# A nanobody against the phosphohistidine phosphatase SixA

The target is SixA from an Actinomycetes bacterium: MVGARARAAGRQQDHSAVRRVRRPAPARVPGPRARLSLRLFLIRHADAEAGDPDELRRLSPAGREQARALGEQLAADGVRADAVLTSPLLRARETGEALADALDCTSEPSDALAPGATAAAVRSAVEGRGETVVVVGHQPDCGQIAAELGDGTEPRFPPAGMLELHLPGASTS

The starting nanobody, numbered sequentially like the target, is: DVQLVESGGGLVQPGGSLRLSCAASESTLGLLVLAWYRQGPGEQRELVAVIYPNDNTSYADSVKGRFTISRDNAKNMVYLLMSNLRPEDTAVYYCNRFGREPWGQGTQVTVSS

Here is the predicted structure of the unmutated complex.
């Protein structure tokens, strides 16, 4: 009996299905074509102040704390990111920098994550970046990307909201 | 890395118009977030206009209605059409990937009588 229902998640309208539910291991080890899977951490930038123009919105004090706390949580959970990619907008870059600091890695901007990002653009951007990649983007993109890359359900992403996705890695055959 | 080279600056009278050009070194211009910045004497660089891959644009309040950012992906060019220029528009103008290094040399625009 797994899937303990920490009632904080609410029933099944729970779109925070980011809860680290582990997939059962397959009955036997597949052949070489299933060598790697990608762990993708899809994150909406943390809370931001107003700015003129909008692109200059920086993280609010609350947003800085959100980003710091999320990074510390990921580190405490043992996450080792091979890359942190962000939207080039300042609020996303600041979020990614806080995450990268906590994860002892670097953060870099990717135009693929700018407002309007698609699942296809994100897949292309993370290709070849390792087994664990963190990406920081915007709403509504994050919800739409999560639905397409996941189970079709469009989860909500509050500021600094996160979903962990497990995607098939590139197979060569 | 994409190299961006600004040109088209010059001396113009108040109320005049000028089009700045930005040549990109690669054919993927349409996939980039591109922006124009300007820096007046002794001032910090300020963001003027942004164009996104989906062709959405954004402008600083100080230039809305007077400036238009656009691009021509076939020519790997980004433009800034400046109309109704004012002395306070005097600055070095930079084309850049939304604040990322490296910066180009910029192109000087001087609005003066």
């Amino acid at each position: 009996m797994v899937g303990a229902r920490a009632r904080a998640a609410g029933r099944q309208q729970d779109h925070s299905a980011v809860r680290r539910v582990r997939r059962p291991a397959p009955a036997r080890v597949p052949g070489p074509r299933a060598r790697l899977s990608l762990r993708l951490f899809l994150i909406r930038h943390a809370d931001a102040e107003a700015g003129d123009p909008d692109e200059l919105r920086r993280l609010s004090p609350a947003g800085r704390e959100q980003a710091r706390a999320l990074g510390e949580q990921l580190a405490a959970d043992g996450v080792r990111a091979d890359a942190v990619l962000t939207s080039p907008l300042l609020r996303a870059r600041e979020t990614g920098e806080a995450l990268a600091d906590a994860l002892d890695c670097t953060s870099e901007p990717s135009d693929a994550l700018a407002p309007g990002a698609t699942a296809a653009a994100v897949r292309s951007a993370v290709e070849g970046r390792g087994e664990t990649v963190v990406v920081v983007g915007h709403q509504p993109d994050c919800g739409q990307i999560a639905a397409e890359l996941g189970d079709g359900t469009e989860p909500r992403f509050p500021p600094a909201g996160m979903l962990e996705l497990h995607l098939p890695g590139a197979s060569t055959s | 890395d994409v190299q961006l080279v600004e040109s088209g600056g010059g001396l113009v009278q108040p109320g005049g118009s000028l089009r700045l050009s930005c040549a990109a070194s690669e054919s993927t211009l349409g996939l980039l977030v591109l922006a124009w910045y300007r820096q007046g004497p002794g001032e910090q660089r300020e963001l003027v206009a942004v164009i996104y891959p989906n062709d959405n644009t954004s402008y600083a309040d100080s230039v809305k209605g007077r400036f238009t950012i656009s691009r021509d992906n076939a020519k790997n060019m980004v433009y800034l059409l400046m109309s109704n220029l004012r002395p306070e528009d005097t600055a070095v103008y930079y084309c850049n990937r939304f604040g990322r290094e490296p910066w180009g040399q910029g192109t000087q625009v001087t609005v003066s009588s």

All structures and outcomes described here come from computation, not from experiment.

## The CDR2 region and its neighbours

By the model's reckoning, the Asn54 to Asp variant binds far more weakly than its parent, the starting design. Asn54, in the binder's CDR2, only grazes the target's Pro115 and Gly116, yet the variant has no reliable pose. Such light contacts explain little, though added negative charge may be unwelcome at a site bearing several acids.

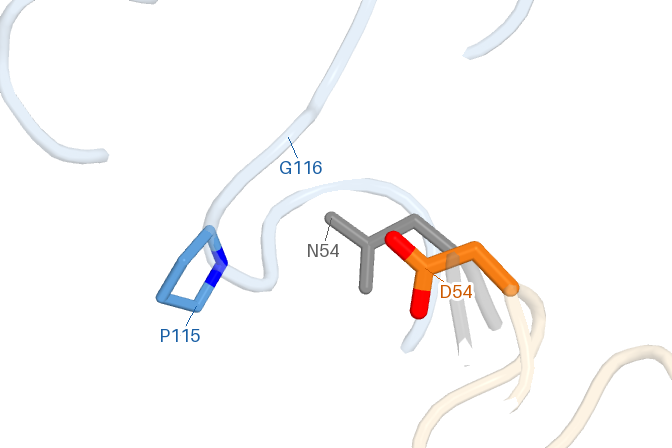
Asn54 to Asp near Pro115 and Gly116, with the old side chain gray, the new one orange and target residues blue. Here and below, any dashes link polar atoms that lie close in one sampled model; the discussion ignores those that don't recur across predictions.

Given Ser58 to Gly and, in CDR3, Phe98 to Ile, the binder will likely bind much worse. Ser58 hydrogen-bonds to the target's Glu55, which glycine hardly reaches. Phe98 rests against the target's Glu55, Pro88 and Leu89, and the smaller isoleucine loses Leu89. Either loss could be responsible.

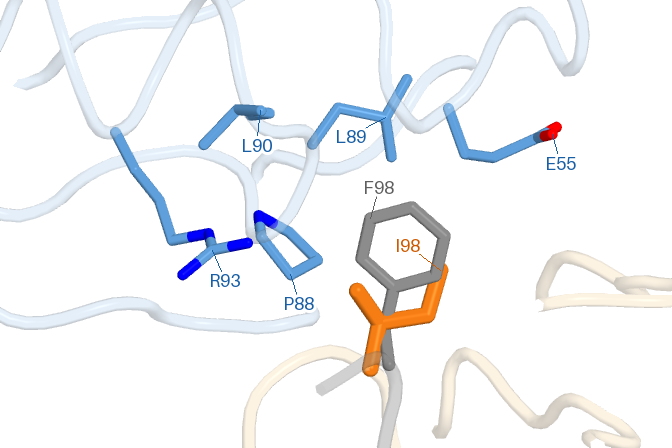
Phe98 to Ile beside the target's Glu55, Pro88, Leu89, Leu90 and Arg93.

Val33 to His together with Tyr52 to Val appears highly detrimental to predicted binding. Val33, in CDR1, lies against the target's Pro88 and Asp111 and makes a backbone hydrogen bond to the latter. Tyr52 hydrogen-bonds to the target's Glu55 and covers Glu55, Leu89 and Pro115. The variant cannot be placed with confidence. Histidine may crowd its site, and valine lacks tyrosine's reach and hydroxyl, but the effects cannot be separated.

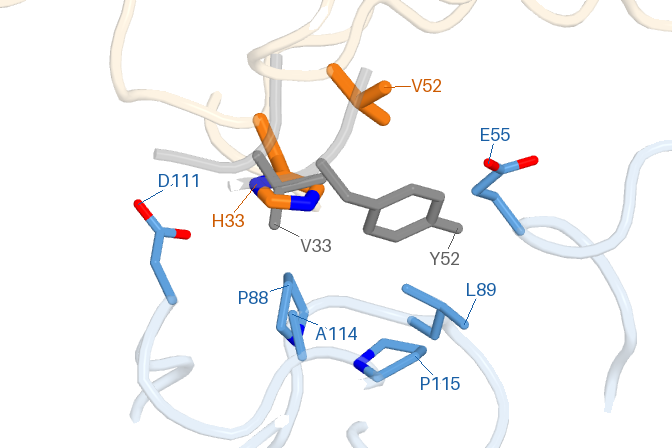
Val33 to His and Tyr52 to Val among the target's Glu55, Pro88, Leu89, Asp111, Ala114 and Pro115.

## CDR3 and the adjoining CDR1

The computed effect of Gly99 to Asp with Arg100 to Leu is about neutral. Arg100 forms a salt bridge with the target's Asp111, leans on Pro109 and hydrogen-bonds to that proline's backbone. Leucine keeps none of this. However, Asp99 forms a salt bridge with the target's Arg93, where glycine had no steady partner. The binder's Leu47 also gains contact with Glu55, while Val33 leaves Pro88. Gains and losses plausibly cancel, and the parent is retained.

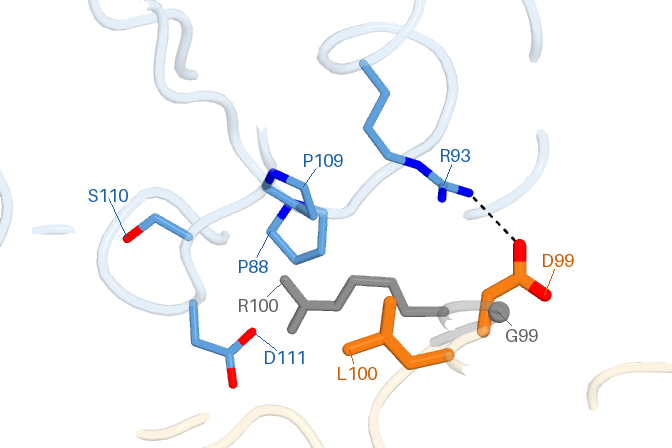
Gly99 to Asp and Arg100 to Leu near the target's Arg93, Pro109 and Asp111.

The model rates the Leu31 to Ser variant a far weaker binder than the parent. Leu31 only brushes the target's Asp111, yet no dependable pose emerges with serine. The contacts do not account for this, though leucine may help shape CDR1.

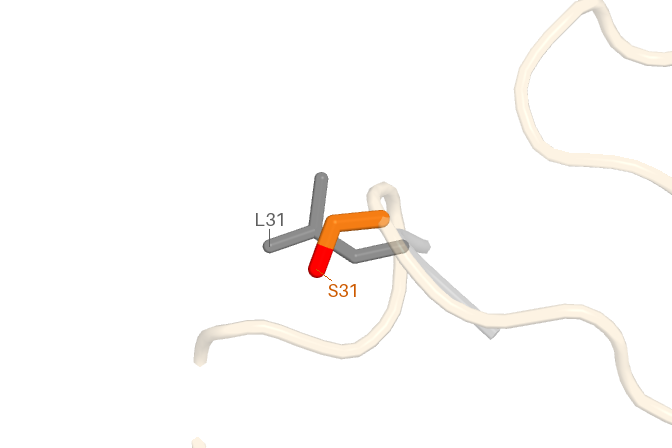
Leu31 to Ser, with no target residue close enough to be drawn.

If the binder is given Phe98 to Tyr, it will likely bind far worse. The parent's ring sits against the target's Glu55, Pro88 and Leu89, whereas the variant finds no convincing pose. Only a hydroxyl is added, which suggests that this largely nonpolar patch has no room or partner for it.

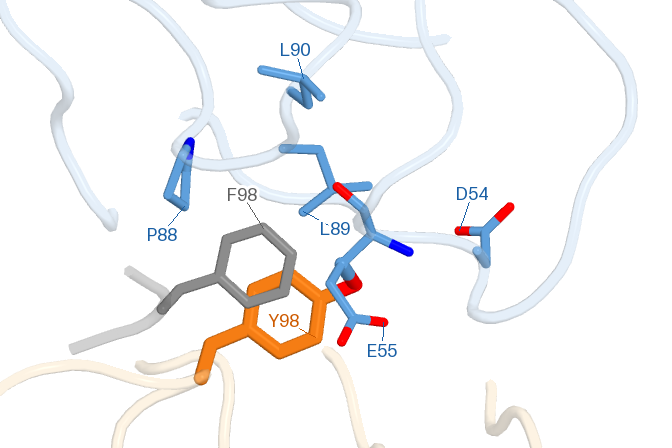
Phe98 to Tyr beside the target's Asp54, Glu55, Pro88, Leu89 and Leu90.

Phe98 to Thr also appears very damaging to predicted binding, and again the pose is uncertain. Short, polar threonine probably cannot cover the target's Pro88 and Leu89. With isoleucine and tyrosine, it points to a need for a large, wholly nonpolar side chain.

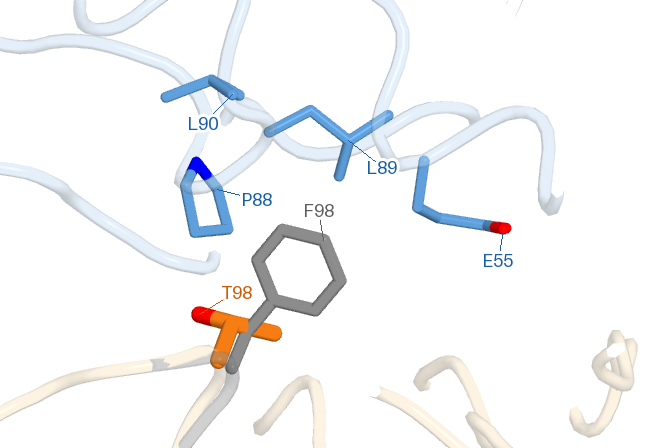
Phe98 to Thr, laid onto the parent's pose, near the target's Glu55, Pro88, Leu89 and Leu90.

## Around the target's Glu55 loop

The modelled effect of Leu32 to Thr with Ser58 to Arg is strongly negative. CDR1 position 32 skims the target's Asp111 with either residue. Arg58 gains a salt bridge with the target's Asp54 and lies against Glu55, but serine's hydrogen bond is gone. That loss may outweigh the new charge pair, although Thr32 could also contribute.

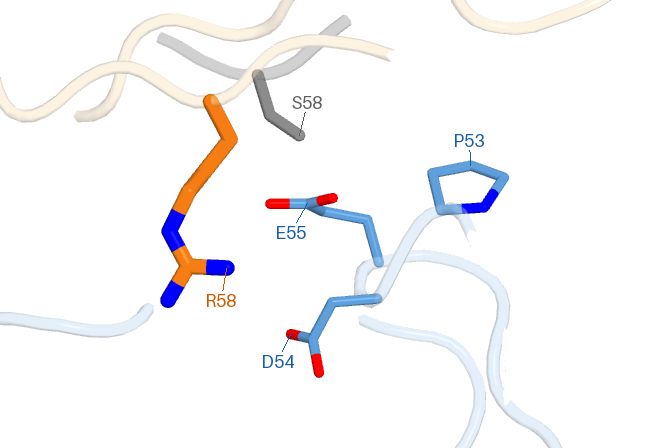
Ser58 to Arg beside the target's Pro53, Asp54 and Glu55.

By the model's reckoning, the Ser58 to Tyr variant is a much weaker binder than the parent, with no settled pose. Tyrosine keeps a hydroxyl but carries it on a long, rigid ring, presumably too far out to reproduce serine's bond to the target's Glu55.

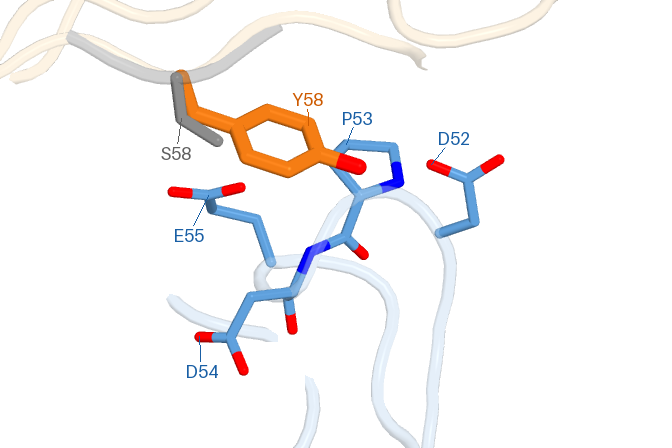
Ser58 to Tyr, laid onto the parent's pose, near the target's Asp52, Pro53, Asp54 and Glu55.

With Ser58 to Asp, the binder will likely bind far worse, and its placement is again unreliable. A hydrogen-bond donor gives way to a carboxylate that should repel the target's Glu55. All the replacements at this position are consistent with a need for a short, neutral donor.

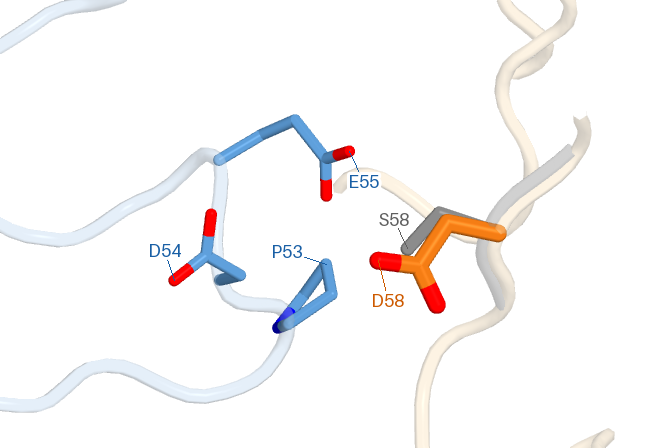
Ser58 to Asp, laid onto the parent's pose, near the target's Pro53, Asp54 and Glu55.

## The loops around the target's Pro109 to Pro115

Tyr52 to Ile combined with Arg100 to Tyr appears severely detrimental to predicted binding, leaving no trustworthy pose. Isoleucine cannot supply Tyr52's hydrogen bond to the target's Glu55, and tyrosine cannot supply Arg100's salt bridge with Asp111. Since Arg100 was replaced earlier at no net cost, suspicion falls on position 52, though this pair cannot prove it.

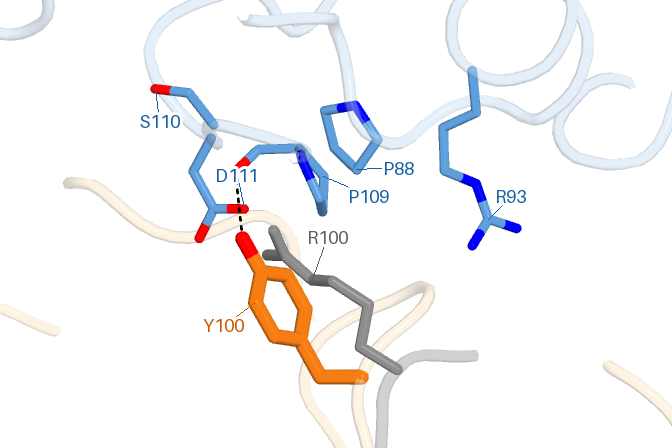
Arg100 to Tyr near the target's Pro88, Arg93, Pro109, Ser110 and Asp111.

The predicted effect of Leu31 to Lys is sharply negative. Lysine might seem suited to the target's Asp111, which leucine just touches, but the variant has no well-defined pose. As with serine, a polar side chain may remove hydrophobic support from CDR1.

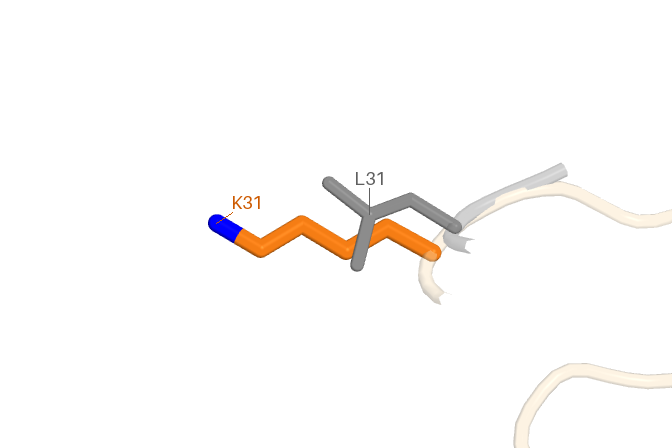
Leu31 to Lys, with no target residue near enough to appear.

The model judges the variant with Leu34 to Met and Glu101 to Asp a stronger binder than the parent. Neither position, in CDR1 and CDR3 respectively, holds a steady target contact before or after, so the contacts leave the gain unexplained. These conservative replacements may adjust how the loops sit, and neither can be credited alone. Both are carried forward in the new parent.

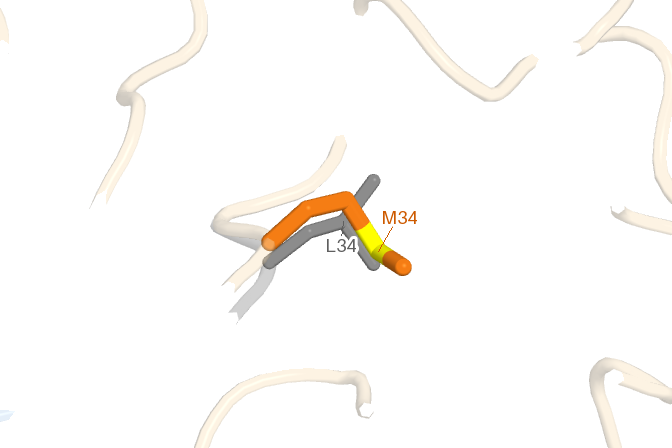
Leu34 to Met, with no target residue within drawing distance.

If this parent is given Arg100 to Tyr alone, it will likely bind the target better. Tyrosine gives up the salt bridge with the target's Asp111 and only grazes Pro109. Meanwhile, the binder's Leu47 gains contact with the target's Glu55, and Phe98 with Leu56. The benefit may come from closer seating on that loop, while the binder's Arg97 still pairs with Asp111. This further implicates Ile52 in the earlier pairing, although the parent differed. Tyr100 is kept.

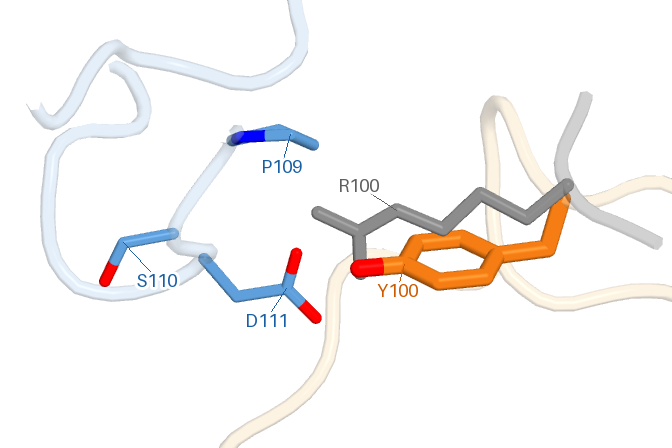
Arg100 to Tyr beside the target's Pro109, Ser110 and Asp111.

Val33 to Asn appears highly detrimental to predicted binding. Valine presses against the target's Asp111 and bonds to it through a backbone hydrogen bond, while the variant yields no credible pose. Like histidine earlier, asparagine is polar and differently shaped, so compact nonpolar packing may be what holds this bond in place.

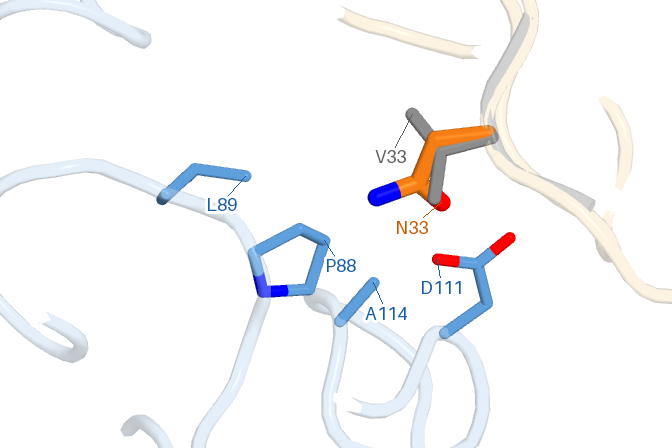
Val33 to Asn, laid onto the parent's pose, near the target's Pro88, Leu89, Asp111 and Ala114.

## The interface as a whole

The best design carries Leu34 to Met, Arg100 to Tyr and Glu101 to Asp. It is predicted to bind far better than the starting nanobody, with a confidently modelled interface.

Its sequence is: DVQLVESGGGLVQPGGSLRLSCAASESTLGLLVMAWYRQGPGEQRELVAVIYPNDNTSYADSVKGRFTISRDNAKNMVYLLMSNLRPEDTAVYYCNRFGYDPWGQGTQVTVSS

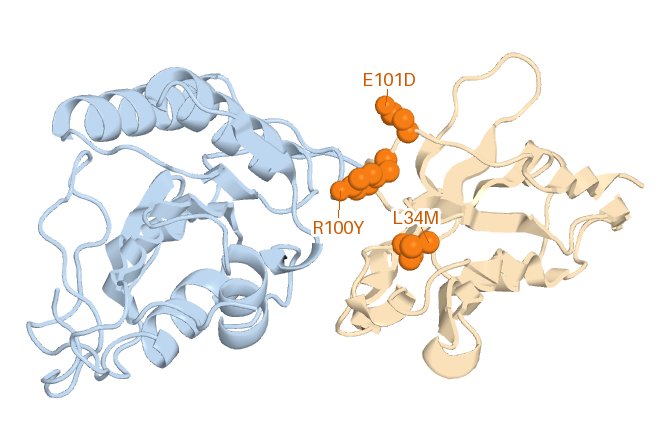
The final complex, with the target pale blue, the binder pale orange and the side chains that differ from the start as orange spheres.

The predictions favor a binder that surrounds the target's Glu55 with neutral hydrogen-bond donors, a short one at Ser58 and an aromatic one at Tyr52. They also favor a nonpolar ring at Phe98 against the target's Leu56, Pro88 and Leu89, and a compact Val33 against Asp111. The binder's Arg97 supplies a salt bridge to Asp111, Leu47 and Val50 pack on the Glu55 loop, and Asp61 meets the target's Asp52 despite their like charges, though these positions are untested. Away from the main contacts, tyrosine is preferred to arginine at binder position 100, and Met34 with Asp101 is favored as a pair.

The predictions disfavor acids at binder positions 54 and 58, bulk at 58, loss of the ring at 52, and polar side chains at 31, 33 and 98. Here, preserving close packing and short hydrogen bonds seems to matter more than adding salt bridges.